# Mutating a minibinder against a fungal SCP domain

The binder covers a stretch of β-strand, part of a neighboring helix and several surrounding loops on an SCP domain-containing protein from Agaricomycotina. All structures and binding effects described here come from computation, not experiment.

Target sequence: MRAYCLFALIAIAGTLARPLVERDGNGSDASDQDVQSYLNGHNSVRAAHGANPLQWNNTLASKAQTWANKCTNHHSGGTLGPFGENLAAQTGGNFTIPAAMDSWVTGPTEEPAYNANAPVASHFTQIVWKASTQLGCAVQICSDIFPGYGSAQYYVCEFFPPGNVEGEFG

Starting binder, 72 residues: MTRRRVIEDRTDVVIDADGLSSEERAELARELAERAARRFGARLKRVRLRFETEDGPINLQFDEEMLARLRQ

Modelled complex:
């Protein structure tokens, strides 16, 4: 298997052909429209910051859904795999994918605070992390993130390779 | 003429949350949002609290409808 994967990569590099793998739907819980919305939100910010576009990964999306389904407001702590992770939850039913992206990018401690000379990890730095190439996201309606205060939408995005590695900002 | 957007007043409330459980973060977020909703009334359209944890940041947010409920 490992040797076959190496040979396949070499052969693909020699063809110039478009990848035969169509970005088939999400293969997980997100609809094709949701997948495109996650990608558009990430890749527009990445393009503005010199990072190559992310590609959707159904395994990451499935892992994100597994975590979202737990409805806990804490990071997975590496238990899903070696992934970067962004989380957001908001009360109510109107927390859209673009609104989740906004929450990760536009806060004063996110993009506006980034200083390449003194980098600090944030949701934004994971989004634009150049070494990350793959993305998978999920959302869950949770009744217990804010007990007694109705439901919330809980967004989980997973990134591979992981970003926000100390000493590797840039 | 429909609207004129002047959005320059955004403030993050950043909370060092090392050692807080998920339950404690949610309770603190609710208490802060409730206090802000009562103090600032309908001018407050959303509360976003950023918790710094040892595993990374987490956003917990309260939308306008929830803030209206918290003011009561």
């Amino acid at each position: 298997m490992r040797a076959y994967c190496l040979f396949a990569l070499i052969a693909i590099a020699g063809t110039l052909a478009r990848p035969l793998v169509e970005r088939d739907g999400n293969g997980s819980d997100a609809s094709d429209q949701d997948v495109q919305s996650y990608l558009n939100g990430h890749n527009s910010v990445r393009a503005a910051h010199g990072a190559n576009p992310l590609q959707w990964n159904n395994t990451l999306a499935s892992k994100a859904q597994t975590w979202a389904n737990k409805c806990t407001n804490h990071h997975s702590g590496g238990t899903l795999g070696p992934f970067g992770e962004n989380l957001a939850a908001q009360t109510g039913g109107n927390f859209t994918i673009p609104a989740a992206m906004d929450s990760w990018v536009t806060g004063p401690t996110e993009e506006p605070a980034y200083n390449a000379n003194a980098p600090v990890a944030s949701h934004f730095t994971q989004i634009v992390w150049k070494a990350s190439t793959q993305l998978g996201c999920a959302v869950q309606i949770c009744s217990d993130i804010f007990p007694g205060y109705g439901s919330a939408q809980y967004y989980v995005c997973e990134f591979f390779p992981p970003g926000n590695v100390e000493g590797e900002f840039g | 003429m429909t609207r004129r957007r002047v959005i320059e007043d955004r403030t993050d409330v950043v909370i060092d949350a090392d050692g807080l459980s998920s339950e404690e973060r949610a309770e603190l977020a609710r208490e802060l949002a409730e206090r802000a909703a009562r103090r600032f009334g309908a001018r407050l359209k959303r509360v976003r609290l950023r918790f710094e944890t040892e595993d990374g940041p987490i956003n917990l947010q309260f939308d306008e409808e929830m803030l209206a409920r918290l003011r009561q």

The binder's fourth strand, from Pro57 to Phe62, pairs with the target strand running from Leu87 to Thr91. Binder helices reach target Asn73 and Tyr149, while other binder strands face the target's helix and its Gly107–Glu110 loop. Each mutant is compared with the working design, the best one so far.

## Glutamate in place of Asp63

This mutant is predicted to bind more weakly and is set aside. Asp63, in the loop after the binder's fourth strand, rests against target Gln90 and Thr91 and hydrogen-bonds to Thr91. Glutamate only grazes target Gly92, the pose shifts, and binder Leu60 leaves target Asn73. The charge is unchanged, so the extra length is the likely problem.

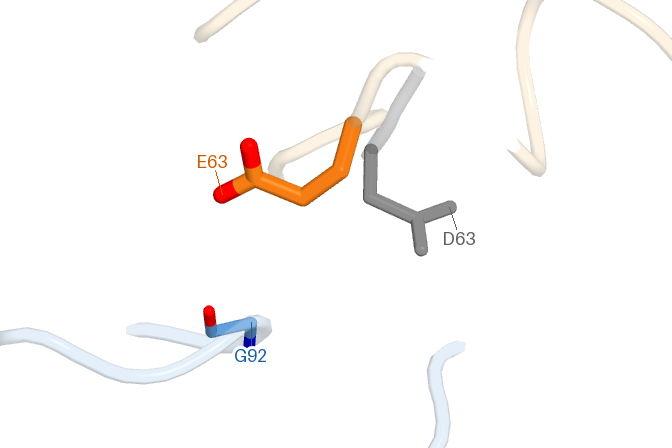
Glutamate in place of Asp63 near target Gly92, with the old side chain gray, the new one orange and target residues blue. Only one of the repeated predictions is pictured each time, with dashes for its possible hydrogen bonds; a bond that most other predictions lack is treated as absent in the text.

## Valine in place of Ile58

Predicted binding is about the same, and isoleucine stays. In the fourth strand, Ile58 lies against target His74, His75 and Leu87. The smaller valine meets target Phe146 instead, in a different pose, so the tie does not show that the two fill the same space equally well.

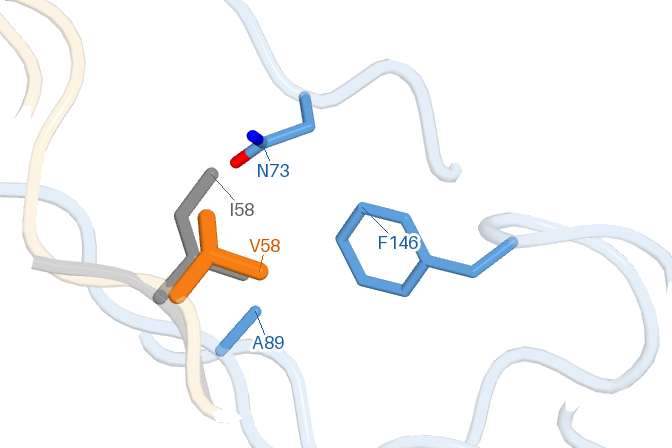
Valine in place of Ile58, with target Asn73, Ala89 and Phe146.

## Isoleucine in place of Arg30, histidine in place of Gln61, glutamine in place of Asp63

Together these mutations rank lower and are dropped. Arg30, in the first helix, touches target Tyr149, while Gln61 and Asp63 hold the Ala89–Thr91 stretch. The mutant yields no reliable pose, so its contacts cannot be read and no single mutation can be blamed.

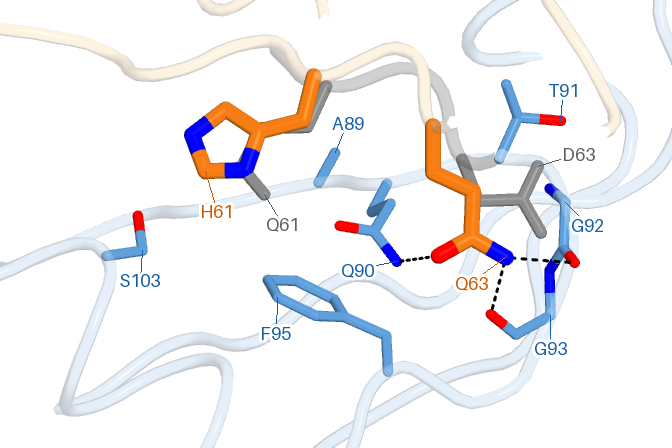
Histidine in place of Gln61 and glutamine in place of Asp63, with target Ala89 to Gly93, Phe95 and Ser103.

## Phenylalanine in place of Arg5

The mutation is expected to enhance affinity and enters the working design. Arg5, in the first strand, has no lasting contact with the target. Phenylalanine settles against target Pro108, and binder Glu34 gains a hydrogen bond to target Tyr149. Aromatic rings often stack well on proline, which may explain the gain.

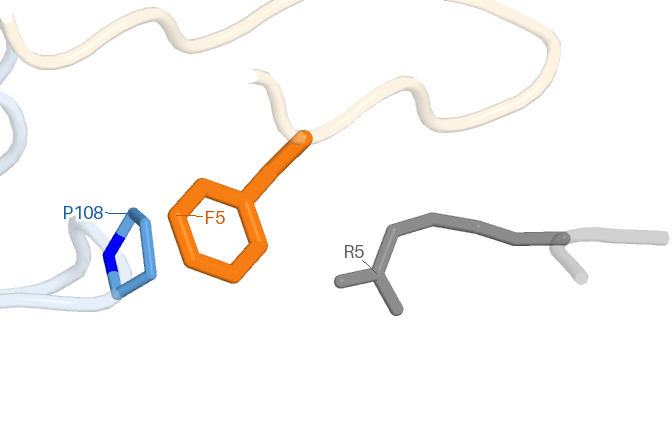
Phenylalanine in place of Arg5, beside target Pro108.

## Glutamine in place of Ser22

Predicted binding is much weaker, so serine remains. In the first helix, Ser22 hydrogen-bonds to target Asn73 through both backbone and side chain. Glutamine keeps the backbone bond and spreads across target Thr72, Asn73 and His74, but loses the side-chain bond. The link from binder Glu34 to target Tyr149 also goes. Wider contact apparently cannot replace a well-placed hydroxyl.

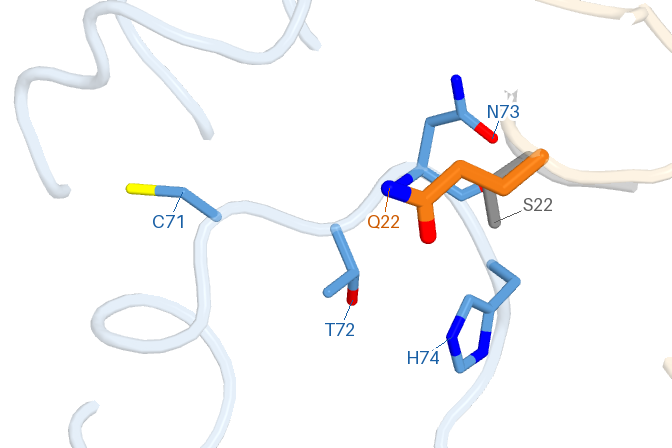
Glutamine in place of Ser22, with target Cys71, Thr72, Asn73 and His74.

## Tryptophan in place of Phe5

This change is computed to be unfavorable, and phenylalanine is kept. The binder adopts another pose, in which tryptophan neither retains the contact with target Pro108 nor finds a stable alternative. Its double ring may be too large for the site.

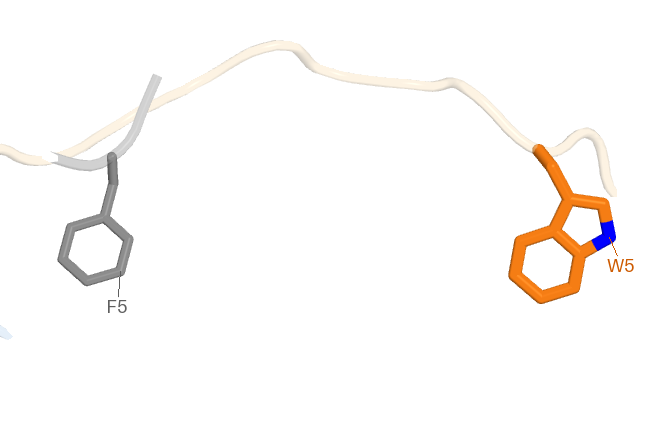
Tryptophan in place of Phe5, with no target residue near enough to be drawn.

## Aspartate in place of Ser22

The mutant ranks lower and is not kept. Both of serine's hydrogen bonds to target Asn73 disappear, and in an altered pose aspartate only brushes Asn73 and Phe146. As with glutamine, a larger polar group seems unable to reproduce serine's geometry.

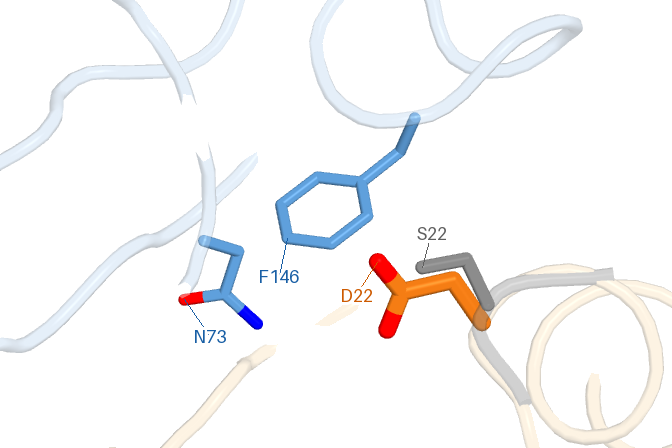
Aspartate in place of Ser22, near target Asn73 and Phe146.

## Methionine in place of Gln61

Predicted binding is stronger, and methionine is carried forward. Both residues pair through their backbones with target Ala89 and Thr91. Methionine gives up glutamine's hydrogen bond to target Gln90, but still lies against it and also reaches Phe95 and Ser103. A flexible, nonpolar side chain plausibly fills this partly aromatic spot better.

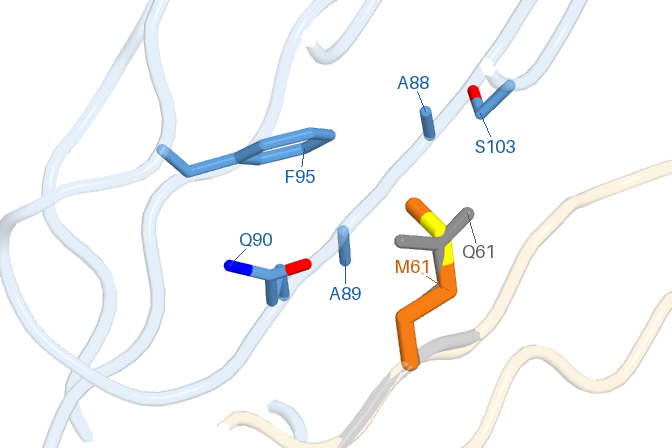
Methionine in place of Gln61, with target Ala88, Ala89, Gln90, Phe95 and Ser103.

## Serine in place of Asp63

This mutation is expected to reduce affinity sharply, and aspartate stays. Serine bonds to the backbone of target Thr91 and Gly92, but loses aspartate's packing against Thr91 and its bonding to that side chain. Binder Arg48 also loses a salt bridge to target Asp102, although Arg48, Arg50 and Met66 gain other contacts. Taken with the glutamate result, this suggests that the site needs both aspartate's length and its carboxylate.

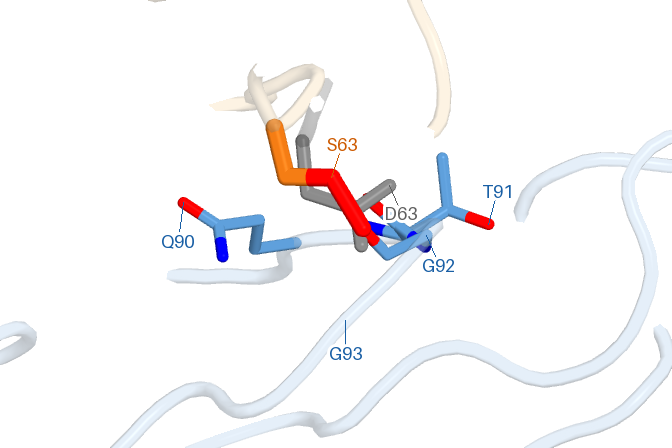
Serine in place of Asp63, with target Gln90, Thr91, Gly92 and Gly93.

## Alanine in place of Arg4, isoleucine in place of Arg46

The double mutant is predicted to bind more tightly and becomes the working design. Position 4, in the first strand, has no persistent target contact before or after. In the third strand, Arg46 by now only skims target Gln90, as does isoleucine. Binder Phe5 regains its contact with target Pro108, which had lapsed in the preceding working design. The mutated residues' own contacts do not explain the gain.

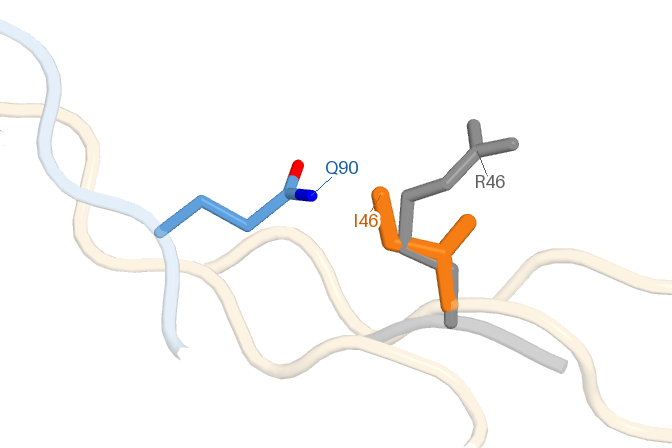
Isoleucine in place of Arg46, near target Gln90.

## Histidine in place of Met61

The mutant ranks far lower, so methionine is retained. Histidine preserves the backbone pairing, touches target Gln90 and Phe95, and restores a hydrogen bond to Gln90, but does not reach Ser103. The rigid ring may fit this design less well, though so small a change in contacts hardly accounts for the size of the drop.

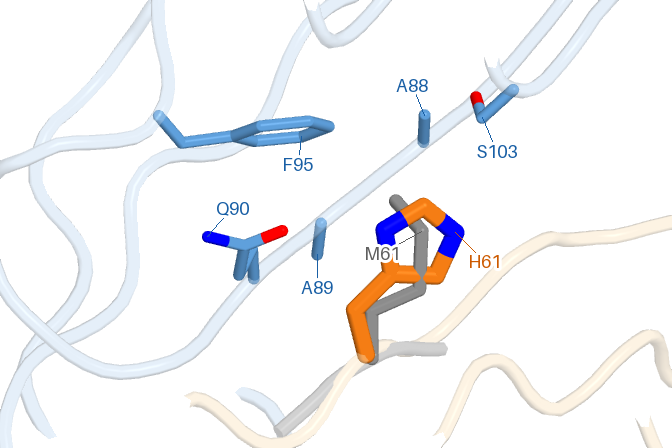
Histidine in place of Met61, with target Ala88, Ala89, Gln90, Phe95 and Ser103.

## Tyrosine in place of Ile7, glycine in place of Arg30, histidine in place of Met61

The combination is computed to be favorable, and all three mutations join the working design. In a binder loop, Ile7 has no regular target contact, whereas tyrosine lightly touches Pro108. Glycine gives up most of Arg30's contact with target Tyr149, and binder Phe62 now meets that ring. His61 makes the same contacts as in the previous mutant.

Histidine alone is strongly unfavorable in the predictions, so its companions evidently matter. Removing Arg30 may make room for Phe62, but no mutant separates the effects of positions 7 and 30.

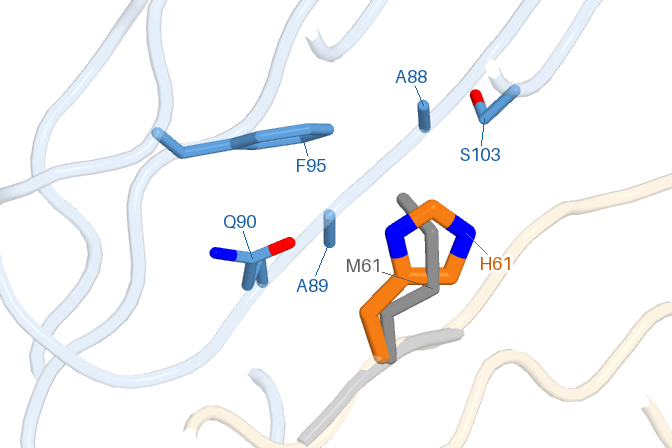
Histidine in place of Met61 in the triple mutant, with target Ala88, Ala89, Gln90, Phe95 and Ser103.

## Asparagine in place of Asp12

Predicted binding is weaker, and the mutation is discarded. Either residue rests on target Pro108 from the binder's second strand. Nearby arginines rearrange: binder Arg10 gains a salt bridge to target Asp102 and Arg50 packs against Glu110, while Arg48 loses its hydrogen bond to Thr106. Aspartate's charge may help organize them, but its direct contacts offer no explanation.

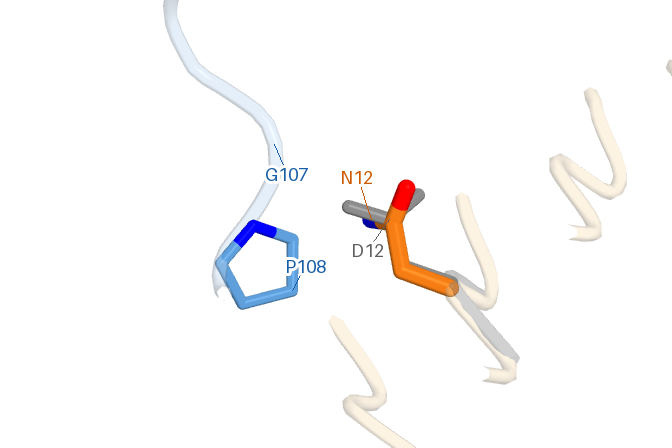
Asparagine in place of Asp12, with target Gly107 and Pro108.

## Alanine in place of Asp55, tyrosine in place of Phe62

This pair is predicted to bind far more weakly and is left behind. Binder loop residue Asp55 lies against target His75, while Phe62 sits among Thr91, Phe146 and Tyr149. In the mutant's different pose, alanine's backbone bonds to target His123, and tyrosine touches and hydrogen-bonds to Tyr149 alone. The added hydroxyl may disturb a largely nonpolar pocket, but either mutation could be responsible.

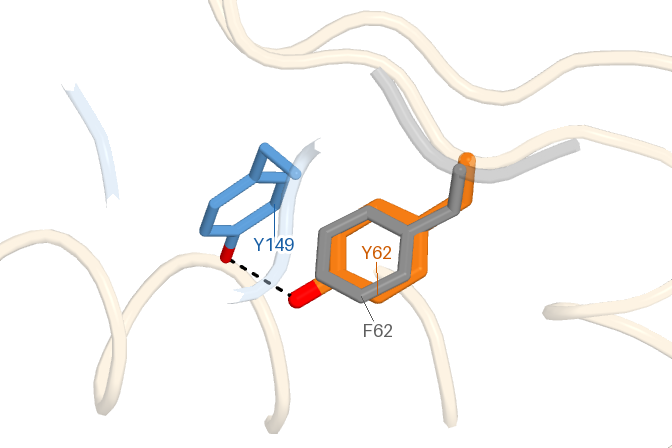
Tyrosine in place of Phe62, beside target Tyr149.

## Glutamine in place of Pro57, glutamate in place of Phe62

These mutations rank far lower and are not adopted. Pro57 nestles against target Ser122 and His123, with backbone hydrogen bonds to His75 and His123, and Phe62 anchors the strand's other end. No dependable pose emerges for the mutant. Losing proline's rigidity and putting a charge among aromatic rings could both contribute.

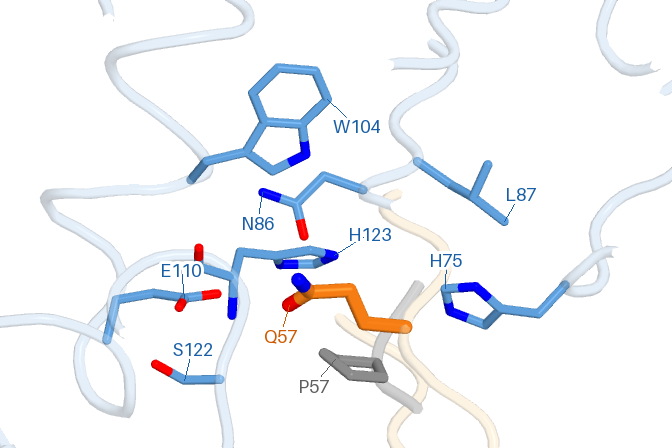
Glutamine in place of Pro57, overlaid on the earlier pose, with target His75, Asn86, Leu87, Trp104, Glu110, Ser122 and His123.

## What this target asks of a binder

The best design carries Ala4, Phe5, Tyr7, Gly30, Ile46 and His61. It is predicted to bind far more tightly than the starting binder, with a confidently modelled interface.

Final sequence: MTRAFVYEDRTDVVIDADGLSSEERAELAGELAERAARRFGARLKIVRLRFETEDGPINLHFDEEMLARLRQ

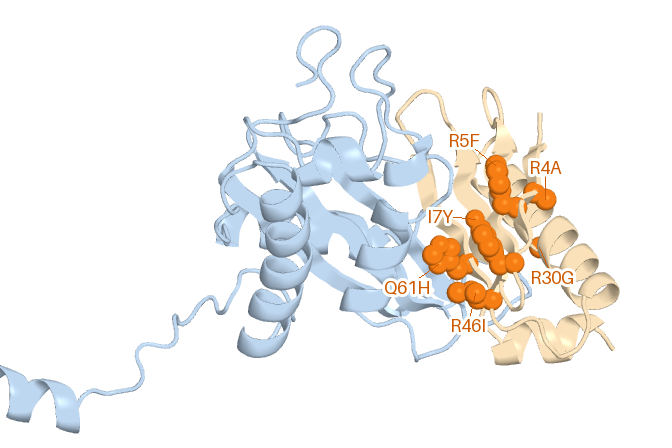
The final complex, with the target pale blue, the binder pale orange and side chains that differ from the start as orange spheres.

The predictions favor a binder strand paired with target Leu87–Thr91 through the backbones of Asn59 and residue 61. Binder Pro57 and Ile58 cover the target's histidines, while Leu60, Phe62, Met66 and Leu70 supply nonpolar side chains around Phe146 and Tyr149. Position 61 depends on context: methionine is preferred to glutamine, and histidine is favored only in the combination with Tyr7 and Gly30.

Around that core, the models favor a small hydroxyl at binder position 22 for target Asn73, aspartate at 63 for Thr91, and phenylalanine at 5 and aspartate at 12 beside Pro108. Binder Arg48 and Arg50, never mutated here, complement target Asp102 and Glu110.

The same predictions argue against enlarging Ser22 or Phe5, lengthening or shortening Asp63, and neutralizing Asp12. Polar replacements for Pro57 and Phe62 also look risky, though they appear only in double mutants.